Interviewer: What surface of the target does the binder cover?

Designer: A patch of aromatic side chains and flanking loops on a DOMON-like domain-containing protein from Rhodocyclales. The binder, a 63-residue minibinder, meets it mainly with its second helix and the following loop. Every structure and binding effect here is a model prediction, not an experimental finding.

Interviewer: The target sequence is: MPTMPRLSPHARHPAPPGLQLAAEARLDATGLQLRYTLCGPLDRLNLPALRLAAPADGLWQHSCFEAFVALGGAAAYREFNFSPSRQWAVYDFDSYRQRSATPPPPWSANCRIERSADHLALQVTIPPRALPASGREPLQVALTAVLESADGTLSYWAQRHPTAQPDFHHREGFALMLNVEPTA

The starting binder is: MPEIPDPEFERSLRRFARELRGVTDEDELEERVFRFLYRAEHEPPTGINFEEALEIVRAWRRE

Predicted complex (target, then binder):
């Protein structure tokens, strides 16, 4: 029953007032369990409509929830994008912003979404086979989001913003160190 | 000068830098560089951060 950590928009790219976003992650034998909760006047945002669940590129150009996942101490990391549409994407990096030549393991996301006028929750579990070291080792994680306002501008949300402009790839922003926990 | 690991990204960044030759407002320059990097996020690989890209654009737009 821990308090969910809040994400904050980067000051250089303000979000519409009244929005609160929280995100949490837990790692156990079933994988990396993610939950994003967005509260407030959602009509001030452009949120993608529900679609058939499928992979897609470019999701980060619109409202999108994200997880950056690395083995502790490793330069390499994996970025997961989860749209409110139920579309998803995964990208591997060998080092800071250096895309890997090897494609990431194939997988299909099954996002559970609850949506109302003032609340959106997205839950997903990334299975062990889709995680670095098959989820058997501790992970350093950043939970982030991009929110598109109704006027088309973007805000960039994270637990930490280590740089003067948003940079979700910056390793100092991977603020969660997750050990493999007992399955509940 | 930071090195750019991907030749395709290098060519794209040079083209972008030339488009900025007339921009004198530093806030506009920084915003345009940020948006360029953001849109290039995953394809092709960039390998550089915002400060590095800004340094490169300032140098290359004078060429």
């Amino acid at each position: 029953m821990p308090t969910m950590p809040r994400l904050s928009p980067h000051a250089r790219h303000p979000a519409p007032p009244g929005l609160q976003l929280a995100a949490e992650a837990r790692l156990d034998a079933t994988g990396l369990q993610l939950r994003y909760t967005l509260c407030g006047p959602l009509d001030r945002l452009n949120l993608p409509a529900l679609r058939l669940a499928a992979p897609a590129d470019g999701l980060w150009q619109h409202s999108c929830f994200e997880a950056f996942v690395a083995l502790g101490g490793a330069a390499a990391y994996r970025e997961f994008n989860f749209s409110p549409s139920r579309q998803w994407a995964v990208y591997d990096f060998d080092s800071y912003r250096q895309r890997s030549a090897t494609p990431p393991p194939p997988w299909s996301a099954n996002c559970r979404i609850e949506r109302s006028a003032d609340h959106l929750a997205l839950q997903v579990t990334i299975p062990p086979r889709a995680l670095p070291a098959s989820g058997r080792e501790p992970l350093q994680v950043a939970l982030t989001a991009v929110l598109e306002s109704a006027d088309g501008t973007l805000s960039y949300w994270a637990q930490r913003h280590p740089t003067a402009q948003p940079d979700f790839h910056h390793r100092e922003g991977f603020a969660l160190m997750l050990n493999v926990e007992p399955t509940a | 000068m930071p090195e750019i690991p991907d030749p395709e990204f290098e060519r794209s960044l040079r083209r972008f830098a030339r488009e900025l030759r007339g921009v004198t407002d530093e806030d506009e320059l920084e915003e345009r560089v940020f948006r360029f990097l953001y849109r290039a996020e995953h394809e092709p690989p960039t390998g550089i951060n915002f400060e590095e890209a800004l340094e490169i654009v300032r140098a290359w737009r004078r060429e």

The first trial makes two binder mutations, R39->E and P44->L. R39, in the second helix, grazes target W60, while loop residue P44 has no lasting contact. What's the binding outcome?

Designer: A large predicted improvement, making this the current lead. E39 rests against W60 and hydrogen-bonds to target Q61, L44 brushes target R97 and R99, and binder E41 stops packing on W60. Replacing proline may let the loop settle better, but this trial cannot apportion credit.

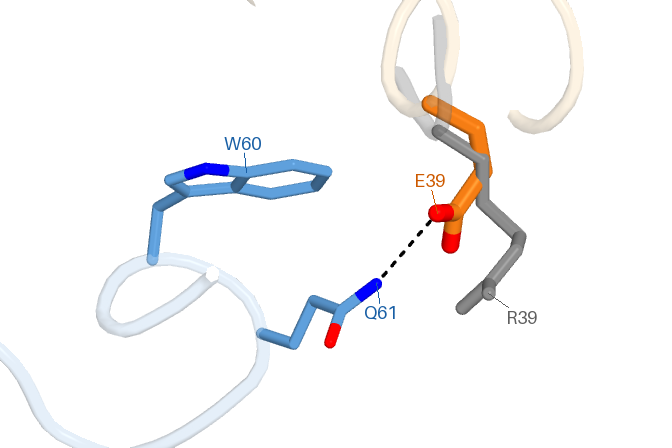
R39->E beside target W60 and Q61, with the old side chain gray, the new one orange and target residues blue. Dashes in these pictures mark polar contacts in a single prediction; some don't hold up in repeat predictions, and the text doesn't count them.

Interviewer: Helix residue E41 forms a salt bridge with target R97 and hydrogen-bonds to H169, but lies near the target's E79. Would ordering E41->T give me a better binder?

Designer: Yes, a better one by prediction, so it carries forward. T41 packs against target F93 and R97 and hydrogen-bonds to R97. Binder L37 and T46 also gain contacts with R97, though Y38 loses target L154 and E39 loses Q61. Removing the repulsion from E79 probably outweighs the lost salt bridge.

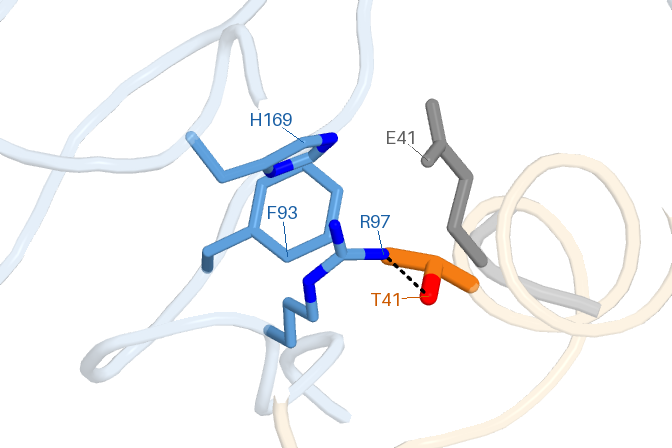
E41->T with target F93, R97 and H169.

Interviewer: Helix residue Y38 lies against target W60 and Y156 and hydrogen-bonds to the W60 backbone, while E43 skims target R99. Quick sanity check on Y38->R with E43->R: gain, loss, or wash?

Designer: A predicted gain, and both join the current lead. R38 keeps the same contacts, as arginine can offer both a long packing surface and hydrogen-bond donors. R43 still only skims R99. The contacts don't explain the gain or show which mutation supplies it.

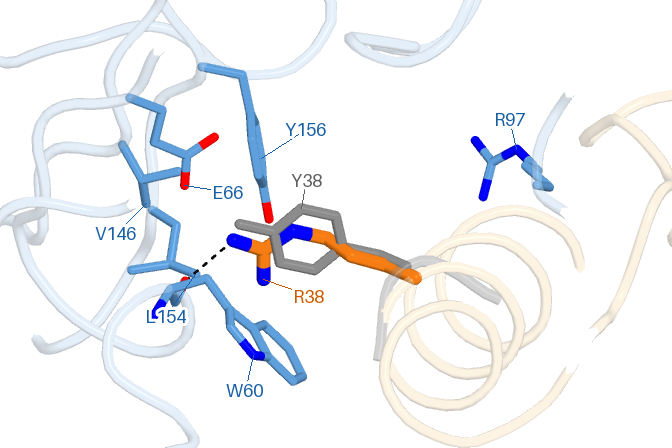
Y38->R with target W60, E66, R97, V146, L154 and Y156.

Interviewer: T41 sits against target F93 and R97, and loop residue I48 lightly touches target Y96 and R97. How does T41->Y with I48->Q change binding?

Designer: It erodes predicted binding severely, so the current lead stays. No reliable bound arrangement emerges. Tyrosine may be too bulky for the site, or glutamine may remove hydrophobic support for the loop.

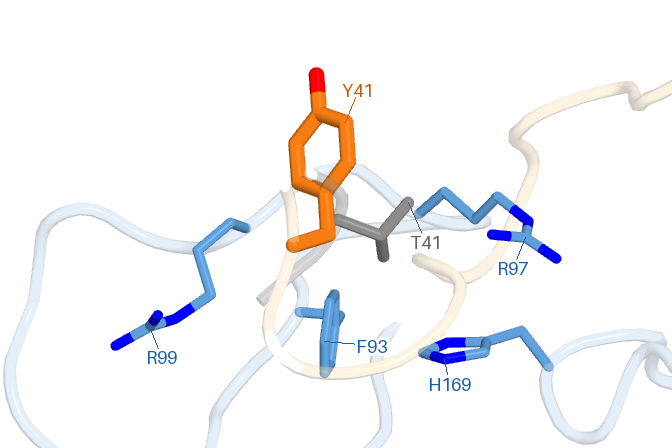
T41->Y, laid onto the earlier design's pose, with target F93, R97, R99 and H169.

Interviewer: Take T41->S, at that same F93 and R97 site, with P45->S, where the loop proline leans on target Q98. Is this variant a stronger binder?

Designer: No, it's predicted to be much weaker. S41 keeps the hydrogen bond to R97 but loses the packing. S45 still meets Q98 and adds a bond to the target's R99 backbone, while binder T46 loses one to the R97 backbone. Losing threonine's methyl group, proline's rigidity, or both could be responsible.

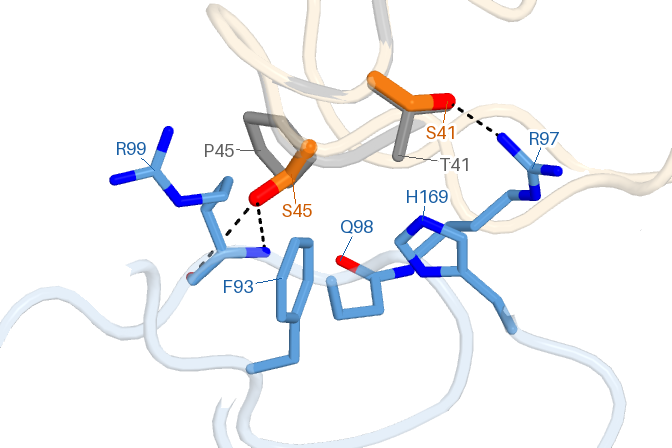
T41->S and P45->S with target F93, R97, Q98, R99 and H169.

Interviewer: On the helix, E31 grazes target H13 and E39 rests on W60. Will the target be bound less tightly after E31->A with E39->V?

Designer: No, about equally tightly in the model, and the current lead stands. A31 has no lasting contact and V39 still rests on W60, suggesting neither negative charge is essential.

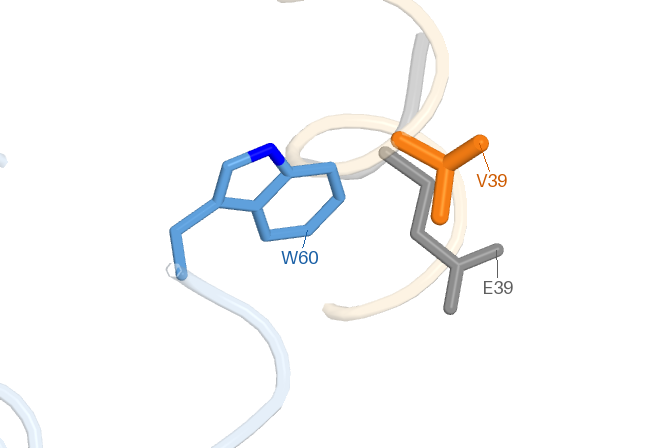
E39->V beside target W60.

Interviewer: Helix residue F34 nestles among target H13, Y156, Q165 and P166, and T41 packs on and hydrogen-bonds to R97. What's the outcome of F34->Y with T41->I?

Designer: A large predicted reduction. Y34 gains a hydrogen bond to the P166 backbone but loses H13. I41 packs against target F93, R97 and H169, yet lacks the hydroxyl that bonded to R97. Binder L37 also loses R97, while H42 gains a bond to W60. Either mutation could be upsetting a close fit.

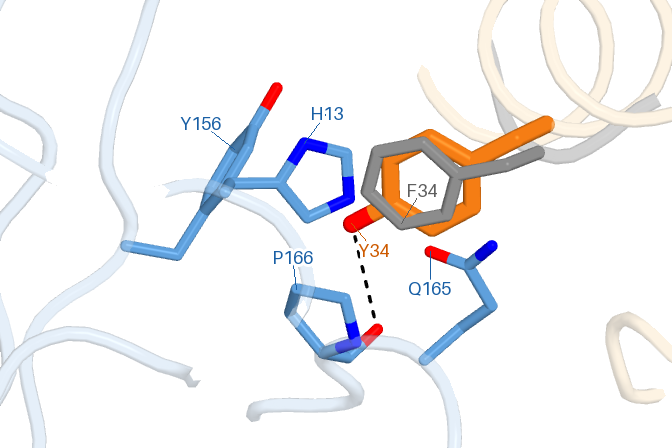
F34->Y with target H13, Y156, Q165 and P166.

Interviewer: Loop residue G47 pairs backbone to backbone with target R97, and E51, in the third helix, brushes target A164. Would ordering G47->T with E51->N get me a better binder?

Designer: No, an expected equivalent, so neither is kept. T47 preserves the pairing and adds packing on target Q98, while N51 makes no persistent contact. A backbone bond apparently doesn't require glycine here.

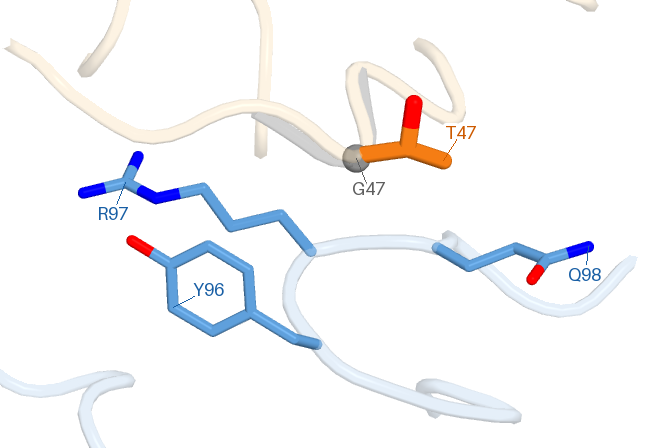
G47->T with target Y96, R97 and Q98.

Interviewer: Back to E31, near target H13, and E39, on W60. Is E31->Q with E39->Y a gain, loss, or wash?

Designer: A predicted wash. Q31 only brushes target R12, H13 and Q165. Y39 lies against W60, where an aromatic ring seems to offer nothing extra.

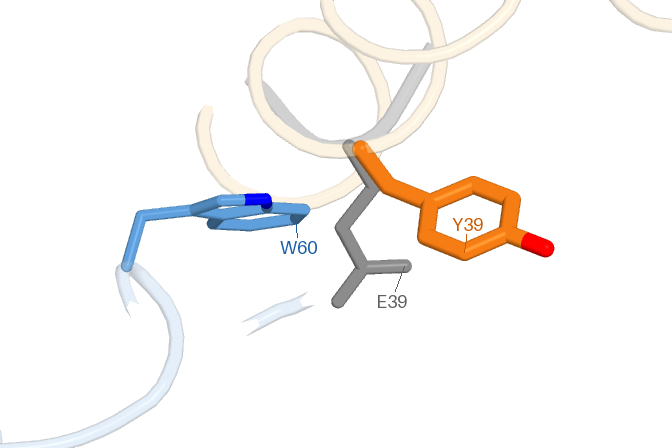
E39->Y beside target W60.

Interviewer: Helix residue L37 packs against target R97, while R38 contacts W60 and Y156. Briefly, what does L37->F with R38->L do to binding?

Designer: It sharply erodes predicted binding. F37 still meets R97, but L38 keeps only Y156, losing both the packing and the backbone hydrogen bond at W60. That is a plausible cause, though the bulkier F37 may contribute.

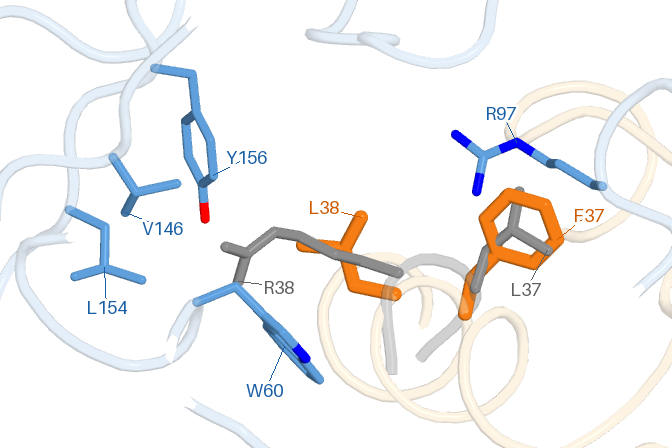
R38->L and L37->F with target W60, R97, V146, L154 and Y156.

Interviewer: L37 leans on target R97, and loop residue N49 on target Y96. Is the variant with L37->I and N49->Q stronger?

Designer: No, it's modelled as weaker. Both new residues keep the same partners, so the contacts don't account for it. Isoleucine's branching or glutamine's extra length may fit less well.

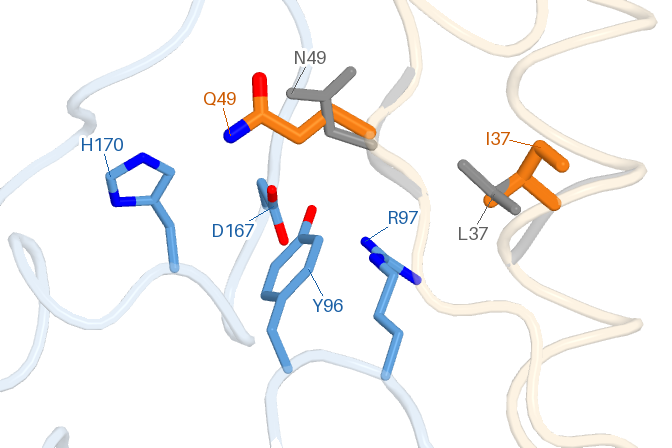
N49->Q and L37->I with target Y96, R97, D167 and H170.

Interviewer: E39->R alone restores the starting residue where glutamate now rests on target W60. Will the target be held less tightly?

Designer: No, about as tightly by prediction, leaving the current lead unchanged. R39 also packs on W60. Charge seems unimportant here, which hints that P44->L drove the first trial's gain, although the surrounding sequence has since changed.

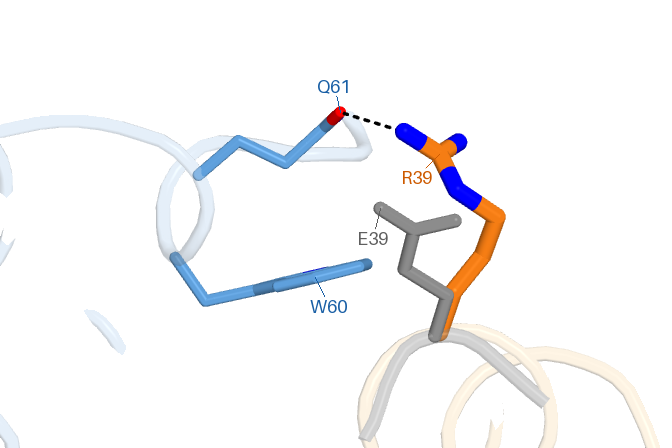
E39->R with target W60 and Q61.

Interviewer: What's the outcome of E39->D, at that W60 contact, with I48->N, where isoleucine grazes target Y96 and R97?

Designer: A large predicted reduction, with no dependable placement on the target. Position 39 has tolerated varied residues, whereas both variants with a polar residue at 48 lose their pose. I suspect I48 supports the loop, though neither trial isolates it, and aspartate could also weaken the helix.

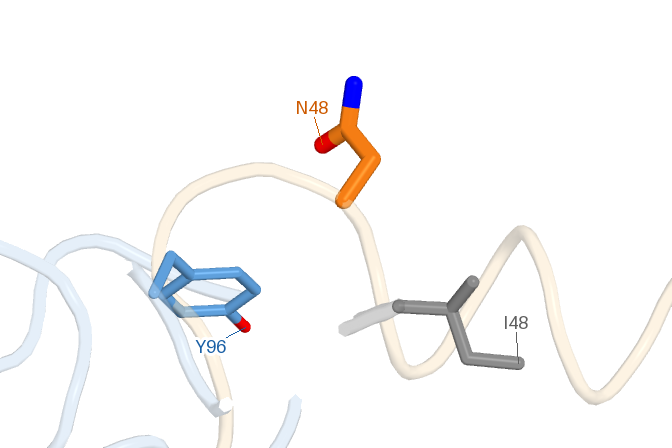
I48->N, laid onto the earlier design's pose, with target Y96.

Interviewer: L37 packs on target R97, and F50, in the third helix, on target Q165. Would ordering L37->S with F50->Y improve on what I have?

Designer: No, the prediction is a far worse binder. Y50 keeps Q165, but S37 hardly reaches R97. Binder T46 loses both backbone contacts with R97, and P45 trades Q98 for a backbone bond to R99. New contacts from E39 to target Q61 and T41 to H169 don't compensate. The loop seems to shift, perhaps because serine leaves R97 poorly supported.

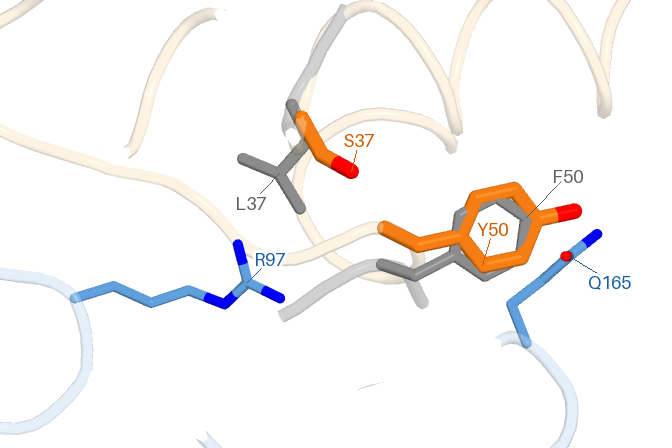
F50->Y and L37->S with target R97 and Q165.

Interviewer: Loop residue T46 hydrogen-bonds to the target's R97 backbone through both its own backbone and its side chain. Is T46->Q a gain, loss, or wash?

Designer: A large predicted loss. Q46 keeps the backbone pairing and packs on R97, and binder T41 picks up target H169, but the side-chain bond disappears. Threonine's short reach probably puts its hydroxyl just where it can secure the loop.

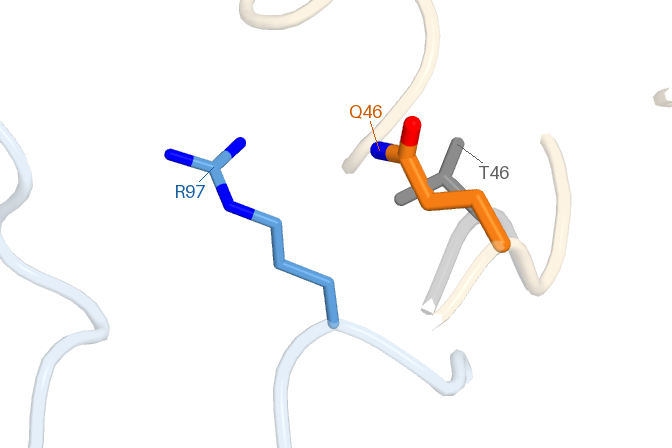
T46->Q beside target R97.

Interviewer: Which design comes out best overall?

Designer: The one from the third trial, carrying Y38->R, R39->E, E41->T, E43->R and P44->L. It is predicted to bind far better than the start, with a confidently modelled interface.

Its sequence is: MPEIPDPEFERSLRRFARELRGVTDEDELEERVFRFLREATHRLPTGINFEEALEIVRAWRRE

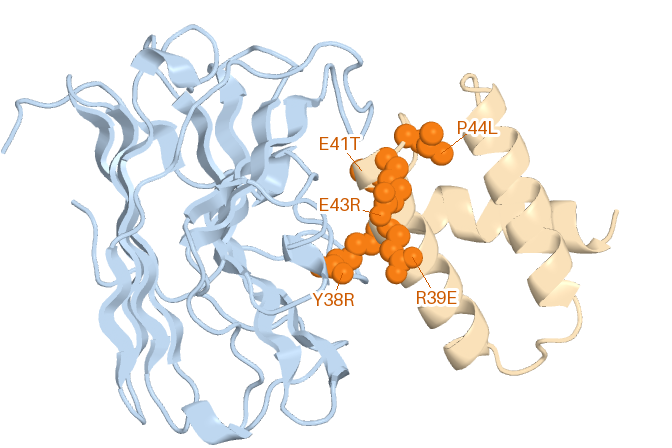
The whole final complex, with the target pale blue, the binder pale orange and side chains that differ from the start as orange spheres.

Interviewer: So what does this target want from a binder?

Designer: The predictions favor surrounding target R97 with leucine at binder position 37, a small, neutral threonine at 41, and a loop whose residues 46 and 47 pair with the R97 backbone, with threonine at 46. At 38 they favor a side chain such as arginine that both packs on target W60 and bonds to its backbone.

Binder F34 against target Y156 and P166, P45 on Q98, N49 on Y96 and F50 on Q165 look worth keeping, as do L44 and I48, though all were changed only in pairs. Binder H42, bonded to target E79, and E30, salt-bridged to target R12, complete the interface but were never varied. Positions 31, 39, 47 and 51 appear tolerant.

The predictions argue against negative charge at 41 and glutamine at 46 and, less certainly, against resizing 41, shrinking 37 or 38, or making 48 polar.